# An antibody Fv against a bacterial acyl carrier protein

This site on a bacterial acyl carrier protein poses a problem of mixed chemistry. Hydrophobic side chains lie beside carboxylates, and covering the former risks stripping water from the latter. All structures and binding changes here are computed by a model, and none is measured.

The target sequence is: MNSMHAEIRSFVVTNFLFGDTSRAPGDADSLLATGVVDSTGVLELVEFLEGDLGVPVADHETVPANLDSIDNIARFVDKKRAGVSA

The starting Fv is: VH: EVQLVESGGGLVQPGGSLRLSCAASGFNFDYDIIHWVRQAPGKGLEWVASIDLYIGRKYYADSVKGRFTISADTSKNTAYLQMNSLRAEDTAVYYCARNEGWSLILIHFSYWGQGTLVTVSS VL: DIQMTQSPSSLSASVGDRVTITCRASQSIRIGLAWYQQKPGKAPKLLIYSTSKLQSGVPSRFSGSRSGTDFTLTISSLQPEDFATYYCQQYRSYPFTFGEGTKVEIK

This is the structural model for those sequences.
């Protein structure tokens, strides 16, 4: 049942690391501080969440606590699917 | 109330230098990005540079790379544009702009200063 | 780089007219588009962000829409204070780029 982390990790590696799994961040590593995701990359991440995962993302939800690591994104998706506001 | 005030414009000879300042007041946000945009007389808007204060990255238009340096002093709520090796085509009104700094996705140019004129002429 | 092609370059209209301005992006920018208004001698002012979201304090006669890579700014009933130059701008990726502008003039 950890397919959510695997989906998010796959997106991060494919879209920000160009498929290079040797550079994959740890699931708790900051995507912004490590440079994996830049200031416009959050837009791509939100597009992935809304388009591929069907998770609506409000502007006020686009904060590091929800989006700055694979762990944070997975928790955010889980909360949104369970109907809990992030 | 959010306010941005540019300063440091003026007349300078080709090859010269100027430093522009953008003093900000009226807000305190976590994810601020400061932009510089210029407008040559009678022309449209051209993005010049941005500094993302949360992640500490700087971005430049190809036309200014190697000549211009964007920076900020967050203790003074002020951004700077150091312009070196100025050319006649750099003549423009220079605006600073800032995003809505409470969200990572809102990186568009929400607030603008009134601009400062830079004239590069012999 | 993403080029923004804005049309028309100018238009003449009367108070009360419905006005449409179009921008086309050279590649997908999804919703990463803003519209600005600029009056002579003044700084640009944000009208619309994220394609269709109205900035606080902007009248509801302004609206934005998208079809693929084609973006439209609509003024439903032109007012005297709306005679200005309008710019679209993509912020989906660096370098950020503006359309060439559309000057809306009184007929």
């Amino acid at each position: 049942m950890n397919s959510m982390h695997a989906e998010i990790r796959s997106f991060v590696v494919t879209n920000f690391l160009f498929g290079d799994t040797s550079r994959a961040p740890g699931d708790a590593d900051s995507l912004l501080a490590t440079g994996v995701v830049d200031s416009t990359g959050v837009l791509e991440l939100v597009e992935f969440l809304e388009g591929d995962l069907g998770v609506p993302v409000a502007d006020h939800e686009t904060v590091p606590a929800n989006l700055d690591s694979i762990d944070n994104i997975a928790r955010f998706v889980d909360k949104k699917r369970a109907g809990v506001s992030a | 109330e959010v306010q941005l005030v540019e300063s440091g414009g003026g007349l300078v000879q080709p090859g010269g230098s100027l430093r522009l300042s953008c003093a900000a007041s009226g807000f305190n946000f976590d994810y601020d990005i400061i932009h510089w945009v210029r407008q040559a007389p009678g022309k449209g808007l051209e993005w010049v540079a941005s500094i993302d204060l949360y992640i500490g990255r700087k971005y430049y238009a190809d036309s200014v790379k190697g000549r211009f340096t964007i920076s900020a002093d967050t203790s003074k709520n002020t951004a700077y544009l150091q312009m070196n090796s100025l050319r006649a085509e750099d003549t423009a009104v220079y605006y600073c702009a800032r995003n809505e700094g409470w969200s990572l996705i809102l990186i568009h140019f929400s607030y603008w200063g009134q601009g400062t004129l830079v004239t590069v002429s012999s | 780089d993403i080029q923004m092609t804005q049309s028309p370059s100018s238009l003449s209209a009367s108070v009360g007219d419905r006005v449409t301005i179009t921008c086309r992006a050279s590649q997908s920018i999804r919703i990463g588009l803003a519209w600005y208004q600029q009056k002579p001698g003044k700084a640009p002012k944000l009208l619309i962000y994220s394609t269709s979201k109205l900035q606080s304090g902007v009248p509801s006669r302004f609206s934005g829409s998208r079809s693929g890579t084609d973006f439209t700014l609509t003024i439903s009933s032109l007012q005297p204070e709306d005679f200005a130059t309008y710019y679209c701008q993509q912020y989906r990726s660096y370098p950020f780029t503006f359309g060439e502008g559309t000057k809306v003039e009184i007929k």

Numbering is sequential along each chain. Binder residues carry VH or VL, and unprefixed residues belong to the target. Each variant is made from the parent, the best design so far, and compared with it.

## The acidic rim

We begin with VH L106->W and VL R92->Y. The leucine, in CDR-H3, rests against D59, while the CDR-L3 arginine touches L43 and forms salt bridges with E44 and E47. Versus the parent, this variant is predicted to be a much weaker binder. No reliable complex emerges, and either the added bulk or the lost charge could be responsible.

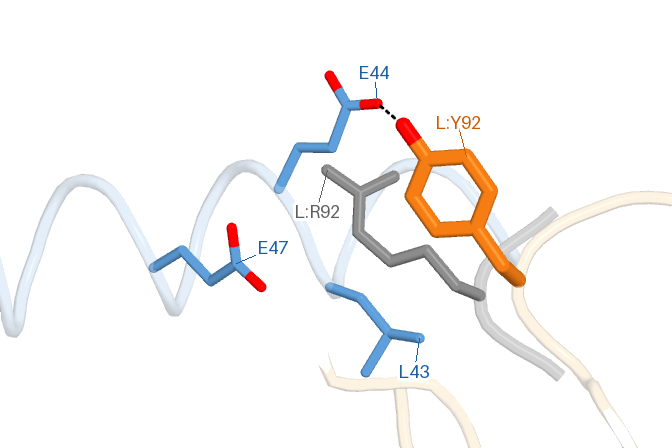
VL R92->Y beside L43, E44 and E47, with the old side chain gray, the new one orange and target residues blue, as in the other close-ups. These views use one predicted model apiece and draw its polar contacts as dashes; some don't hold up in repeat predictions, and the text doesn't count them.

VH R57->E reverses a charge in CDR-H2, where the arginine only grazes G35, V37 and D38. Introducing it sharply decreases predicted affinity. The model cannot place the binder with confidence, plausibly because the new carboxylate repels D38.

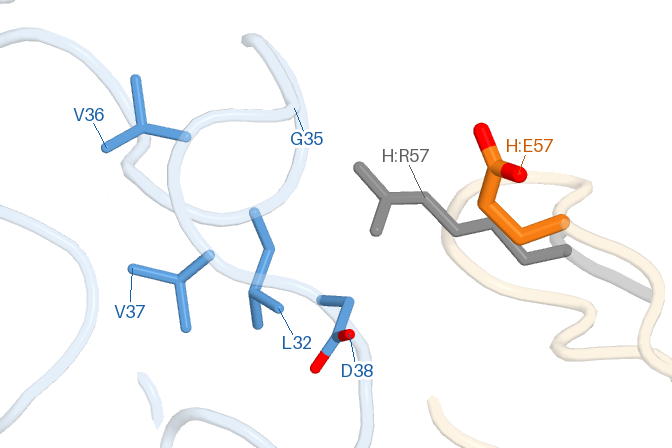
VH R57->E near G35, V37 and D38.

VL I31->R replaces a CDR-L1 isoleucine that has no steady contact with the target. Swapping in arginine is expected to make a stronger binder. It forms a salt bridge with E50, and VH Y59 gains a hydrogen bond to D38. The long cationic side chain appears to reach a previously unpaired acid, and this variant becomes the parent.

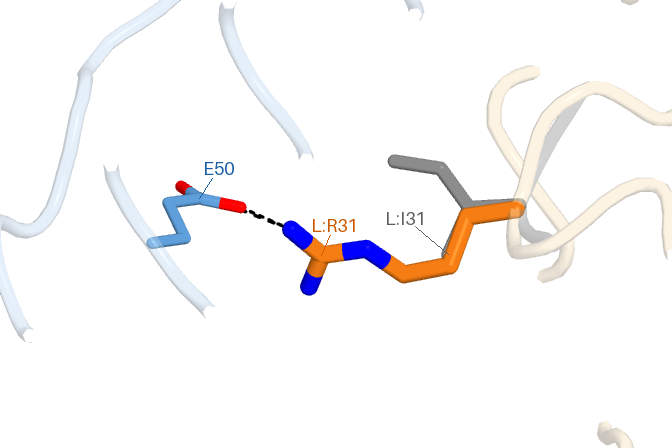
VL I31->R and the target's E50.

## The hydrophobic patch and its edges

VH Y31->L and VL Y49->L remove a CDR-H1 ring lying against P64 and a framework ring that skims D59. After these mutations, the binder is predicted to bind far more loosely. There is no trustworthy pose to inspect. Aromatic faces suit proline rings, so losing that pairing may matter, though the framework change could too.

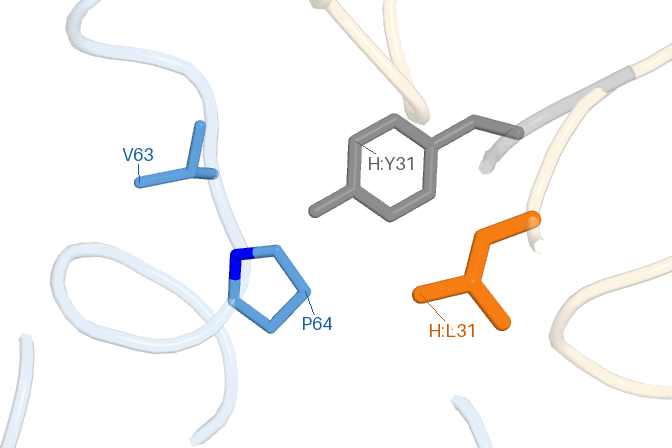
VH Y31->L beside V63 and P64.

Next come VH L104->F and VL S93->A. The CDR-H3 leucine nestles among L32, V42, T62, V63 and P64, with its backbone hydrogen-bonded to T62, while the CDR-L3 serine brushes T40. This variant is modelled as far weaker than the parent. Its placement is uncertain. Phenylalanine may overfill the hollow, but that mutation is not tested alone.

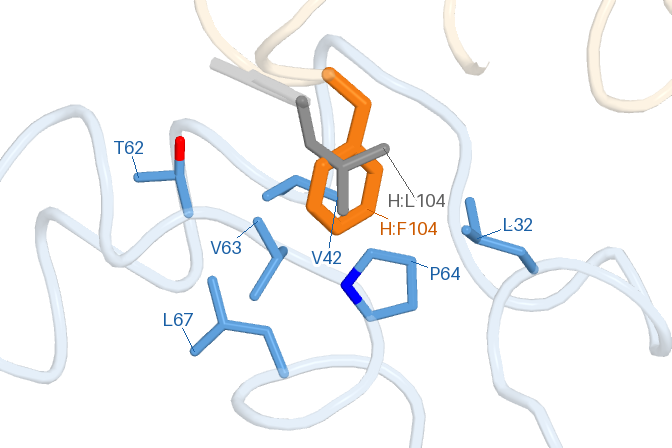
VH L104->F among L32, V42, T62, V63 and P64.

VH I105->L alters a CDR-H3 residue touching L43, D59 and T62, and VL Y49->K replaces the tyrosine at the fringe of D59. Introducing the pair lowers modelled affinity. The leucine contacts V42, L43 and T62 and hydrogen-bonds to T62 through its backbone, while the lysine still only skims D59. VH L104 loses a backbone hydrogen bond to T62, and VL Y91 loses L43. Altered branching may disturb the loop's fit, with no new salt bridge to compensate.

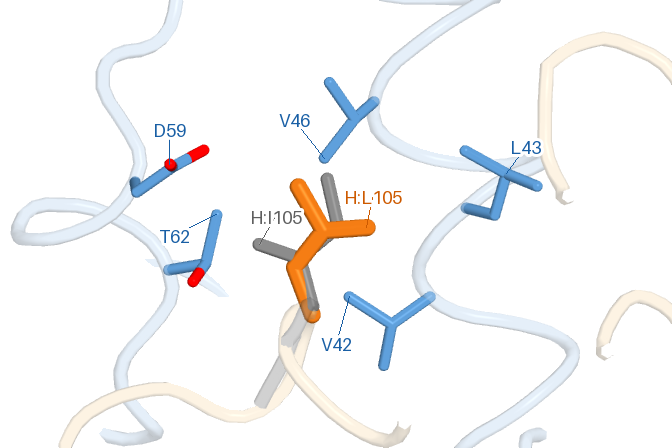
VH I105->L among V42, L43, V46, D59 and T62.

The same VH I105->L now accompanies VL F96->H, at a CDR-L3 ring that leans on T40. Swapping in both is predicted to leave a much weaker binder, with no well-defined complex. The steeper fall hints that polar histidine suits T40 poorly, although the previous variant also carried another mutation.

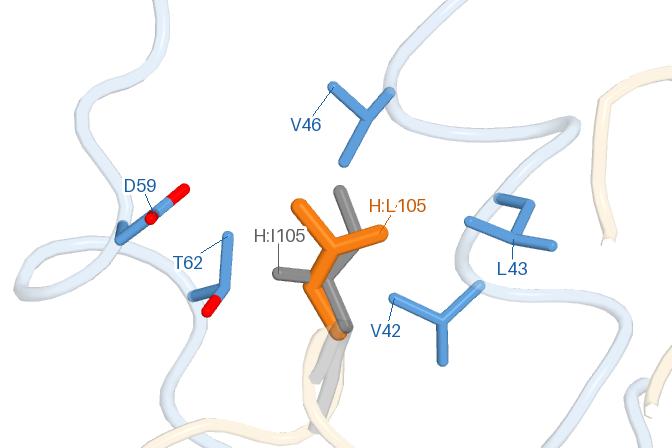
VH I105->L with V42, L43, V46, D59 and T62 nearby.

## CDR-L3 and the helix bearing E44

VL R92->Q and VL Y94->G replace the arginine paired with E44 and E47 and a tyrosine resting on T40. Afterward, the binder is expected to hold far less tightly. The model finds no convincing arrangement. Glutamine cannot balance a charge and glycine offers no side chain, so both could contribute.

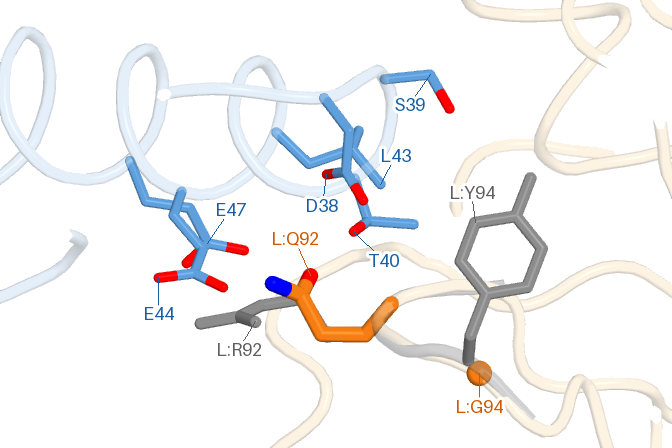
VL R92->Q and VL Y94->G, laid onto the parent's pose near T40, E44 and E47.

VH Y59->M removes the CDR-H2 hydroxyl bonded to D38, while VL R92->L again replaces the partner of E44 and E47. Versus the parent, this is computed to be a much weaker binder. Methionine finds no lasting contact. Leucine touches L43 and makes a backbone hydrogen bond to T40, but the salt bridges disappear, as does a VH L104 backbone bond to T62. The new contacts seem poor compensation for those polar pairings.

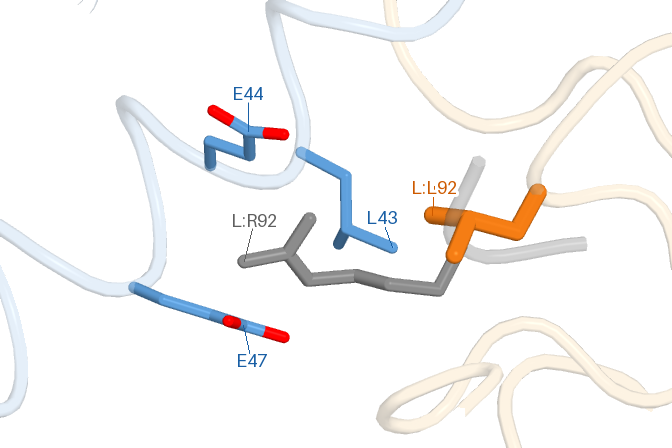
VL R92->L beside L43, E44 and E47.

VH I34->V trims a CDR-H1 residue with no regular target contact, and VL S93->R replaces the serine that brushes T40. Introducing them increases predicted affinity, and both are carried forward. Valine remains out of contact, while arginine forms a salt bridge with E44. That bridge is the likelier explanation, though an indirect effect of the valine cannot be excluded.

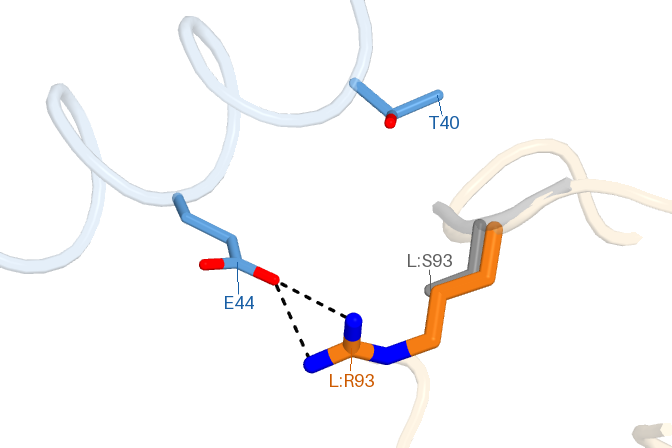
VL S93->R near T40 and E44.

## Around P64, the D38 loop and T40

VH L104->G removes the side chain seated among L32, V42, T62, V63 and P64, and VL R30->K changes a CDR-L1 arginine lying against E47. Swapping these in is predicted to weaken binding greatly. Lysine forms a salt bridge with E47, but glycine scarcely reaches T62. VH W102 leaves D59 for L32, T62 and V63, while VH Y54 loses P64 and VH Y59 loses D38. The interface seems to rearrange around the vacated hollow.

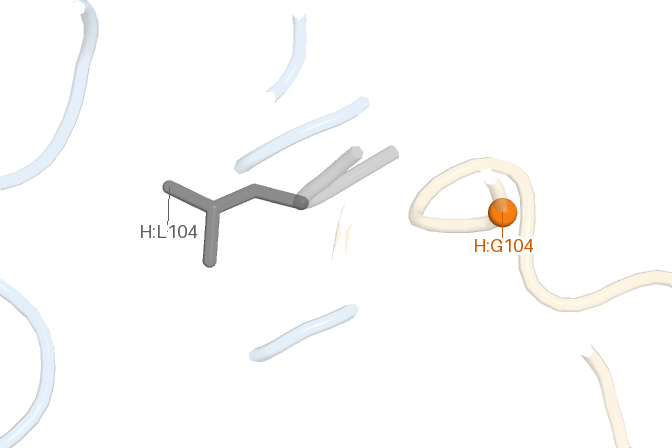
VH L104->G, with the parent laid onto the variant's pose and no target residue close enough to draw.

VH Y31->A removes the ring against P64, and VH R57->K replaces an arginine that now forms a salt bridge with D38. After both, the binder is expected to bind much more loosely, and its position is unresolved. Since lysine preserves the charge, suspicion falls on the missing tyrosine, without proof.

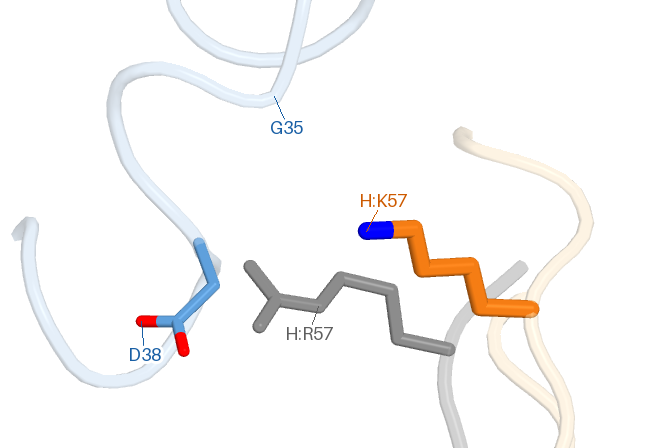
VH R57->K near G35 and D38.

VH I55->L changes only the branching of a CDR-H2 side chain touching L32 and D38. This variant is predicted to be weaker than the parent. Leucine keeps the same partners, so the contacts do not explain the difference.

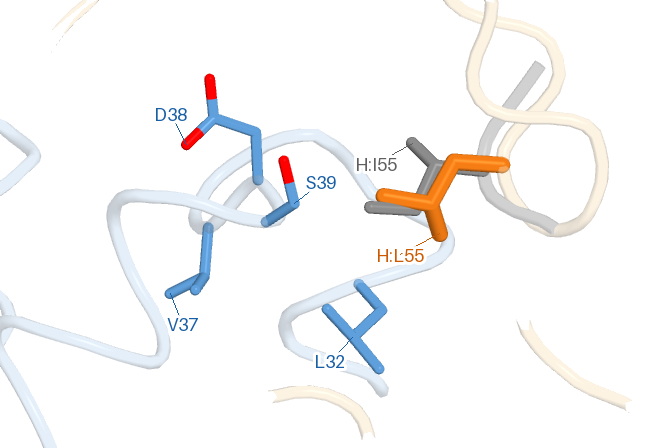
VH I55->L beside L32, V37, D38 and S39.

VH I107->L makes that same exchange in CDR-H3, against S39 and T40. Introducing it greatly reduces computed affinity. Those contacts survive, and VL R30 gains a salt bridge with E47, but VH I55 and VH Y59 lose D38, and VH S103 loses its hydrogen bond to the D59 backbone. The beta-branched isoleucine may help position the surrounding loops.

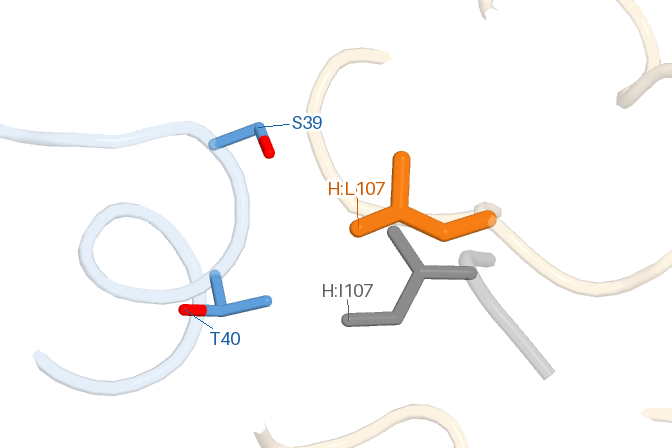
VH I107->L against S39 and T40.

VH Y54->R and VH R57->L replace the CDR-H2 residues that cover P64 and pair with D38, respectively. Swapping in both is expected to leave a far weaker binder. The new arginine only grazes S39, and the leucine has no stable partner. VL Y94 gains a hydrogen bond to S39, but VH I55 and VH Y59 lose D38. CDR-H2 appears to lose its footing at both sites.

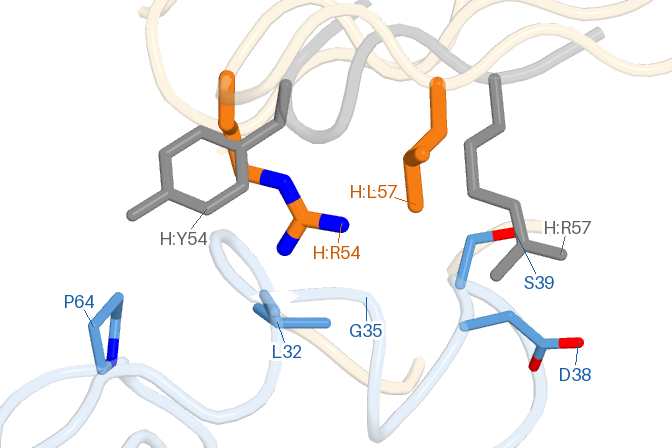
VH Y54->R and VH R57->L near L32, D38, S39 and P64.

VH R57->N also replaces the arginine paired with D38, this time alongside VL L33->F, at a CDR-L1 position without steady target contact. After these mutations, the binder is predicted to bind more tightly, and it becomes the parent. Asparagine merely brushes D38, and phenylalanine stays off the interface. VH Y59 loses D38 and VH I107 loses S39, but VH I105 gains contact with V46 and D59 and a backbone hydrogen bond to T62. Either mutation might help CDR-H3 settle, and the D38 salt bridge seems dispensable here.

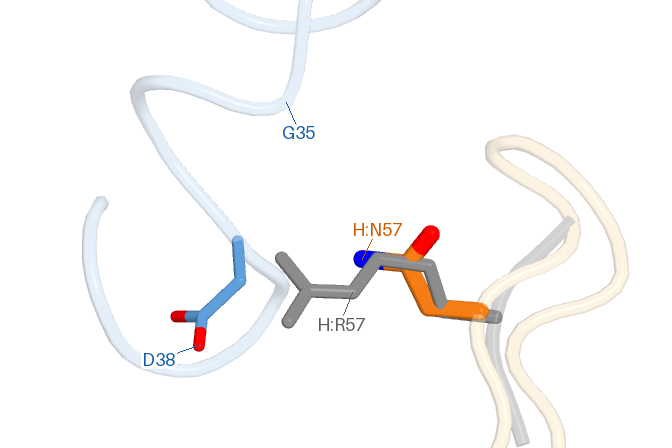
VH R57->N near G35 and D38.

VL F96->I replaces the ring leaning on T40. Versus the parent, this variant is modelled as much weaker. Isoleucine fails to hold that contact, VH I105 loses V46 and its backbone bond to T62, and VH L106 leaves D59. The phenyl ring may both cover T40 and brace CDR-H3, which would fit the histidine result too.

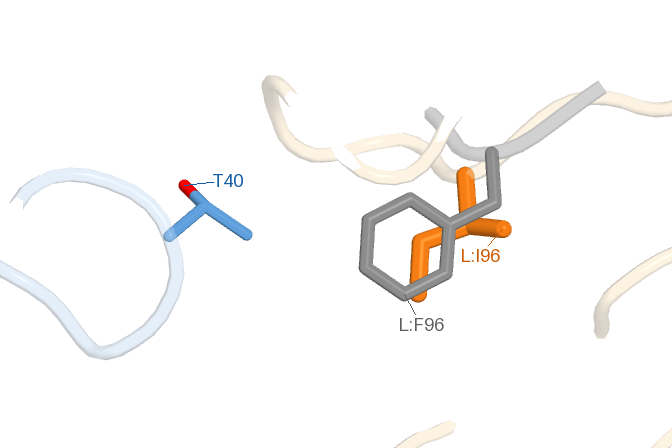
VL F96->I beside T40.

## What this target wants

The best design carries VH I34->V and VH R57->N with VL I31->R, VL L33->F and VL S93->R. It is predicted to bind far better than the starting Fv, through a confidently modelled interface.

Its sequence is: VH: EVQLVESGGGLVQPGGSLRLSCAASGFNFDYDIVHWVRQAPGKGLEWVASIDLYIGNKYYADSVKGRFTISADTSKNTAYLQMNSLRAEDTAVYYCARNEGWSLILIHFSYWGQGTLVTVSS VL: DIQMTQSPSSLSASVGDRVTITCRASQSIRRGFAWYQQKPGKAPKLLIYSTSKLQSGVPSRFSGSRSGTDFTLTISSLQPEDFATYYCQQYRRYPFTFGEGTKVEIK

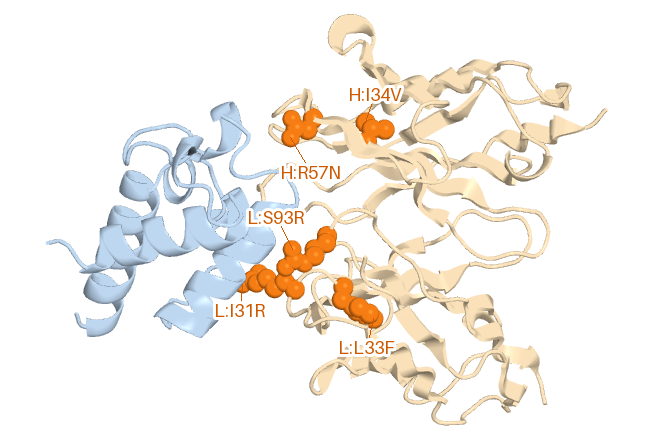
The final complex, with the target pale blue, the binder pale orange and side chains that differ from the start as orange spheres.

The predictions favor a closely fitted hydrophobic center. VH L104 fills the hollow formed by L32, V42, V63 and P64, while VH S103 and the backbones of VH L104 and VH I105 hydrogen-bond to T62. Isoleucine is preferred at VH 55 and VH 107, and perhaps at VH 105. Aromatic rings suit the edges, with VH Y31 and VH Y54 on P64 and VL Y94 and VL F96 on T40. Of those rings, only VL F96 is tested alone.

Along the acidic rim, the predictions favor arginine: VL R31 reaches E50 and D59, VL R92 pairs with E44 and E47, and VL R93 joins it at E44. VL K53 also meets D59. Near D38, a neutral polar residue at VH 57 can serve. The predictions argue against an acid at that position, against resizing VH L104, against neutralizing VL R92 or removing the aromatic rings, and against assuming that leucine can stand in for isoleucine.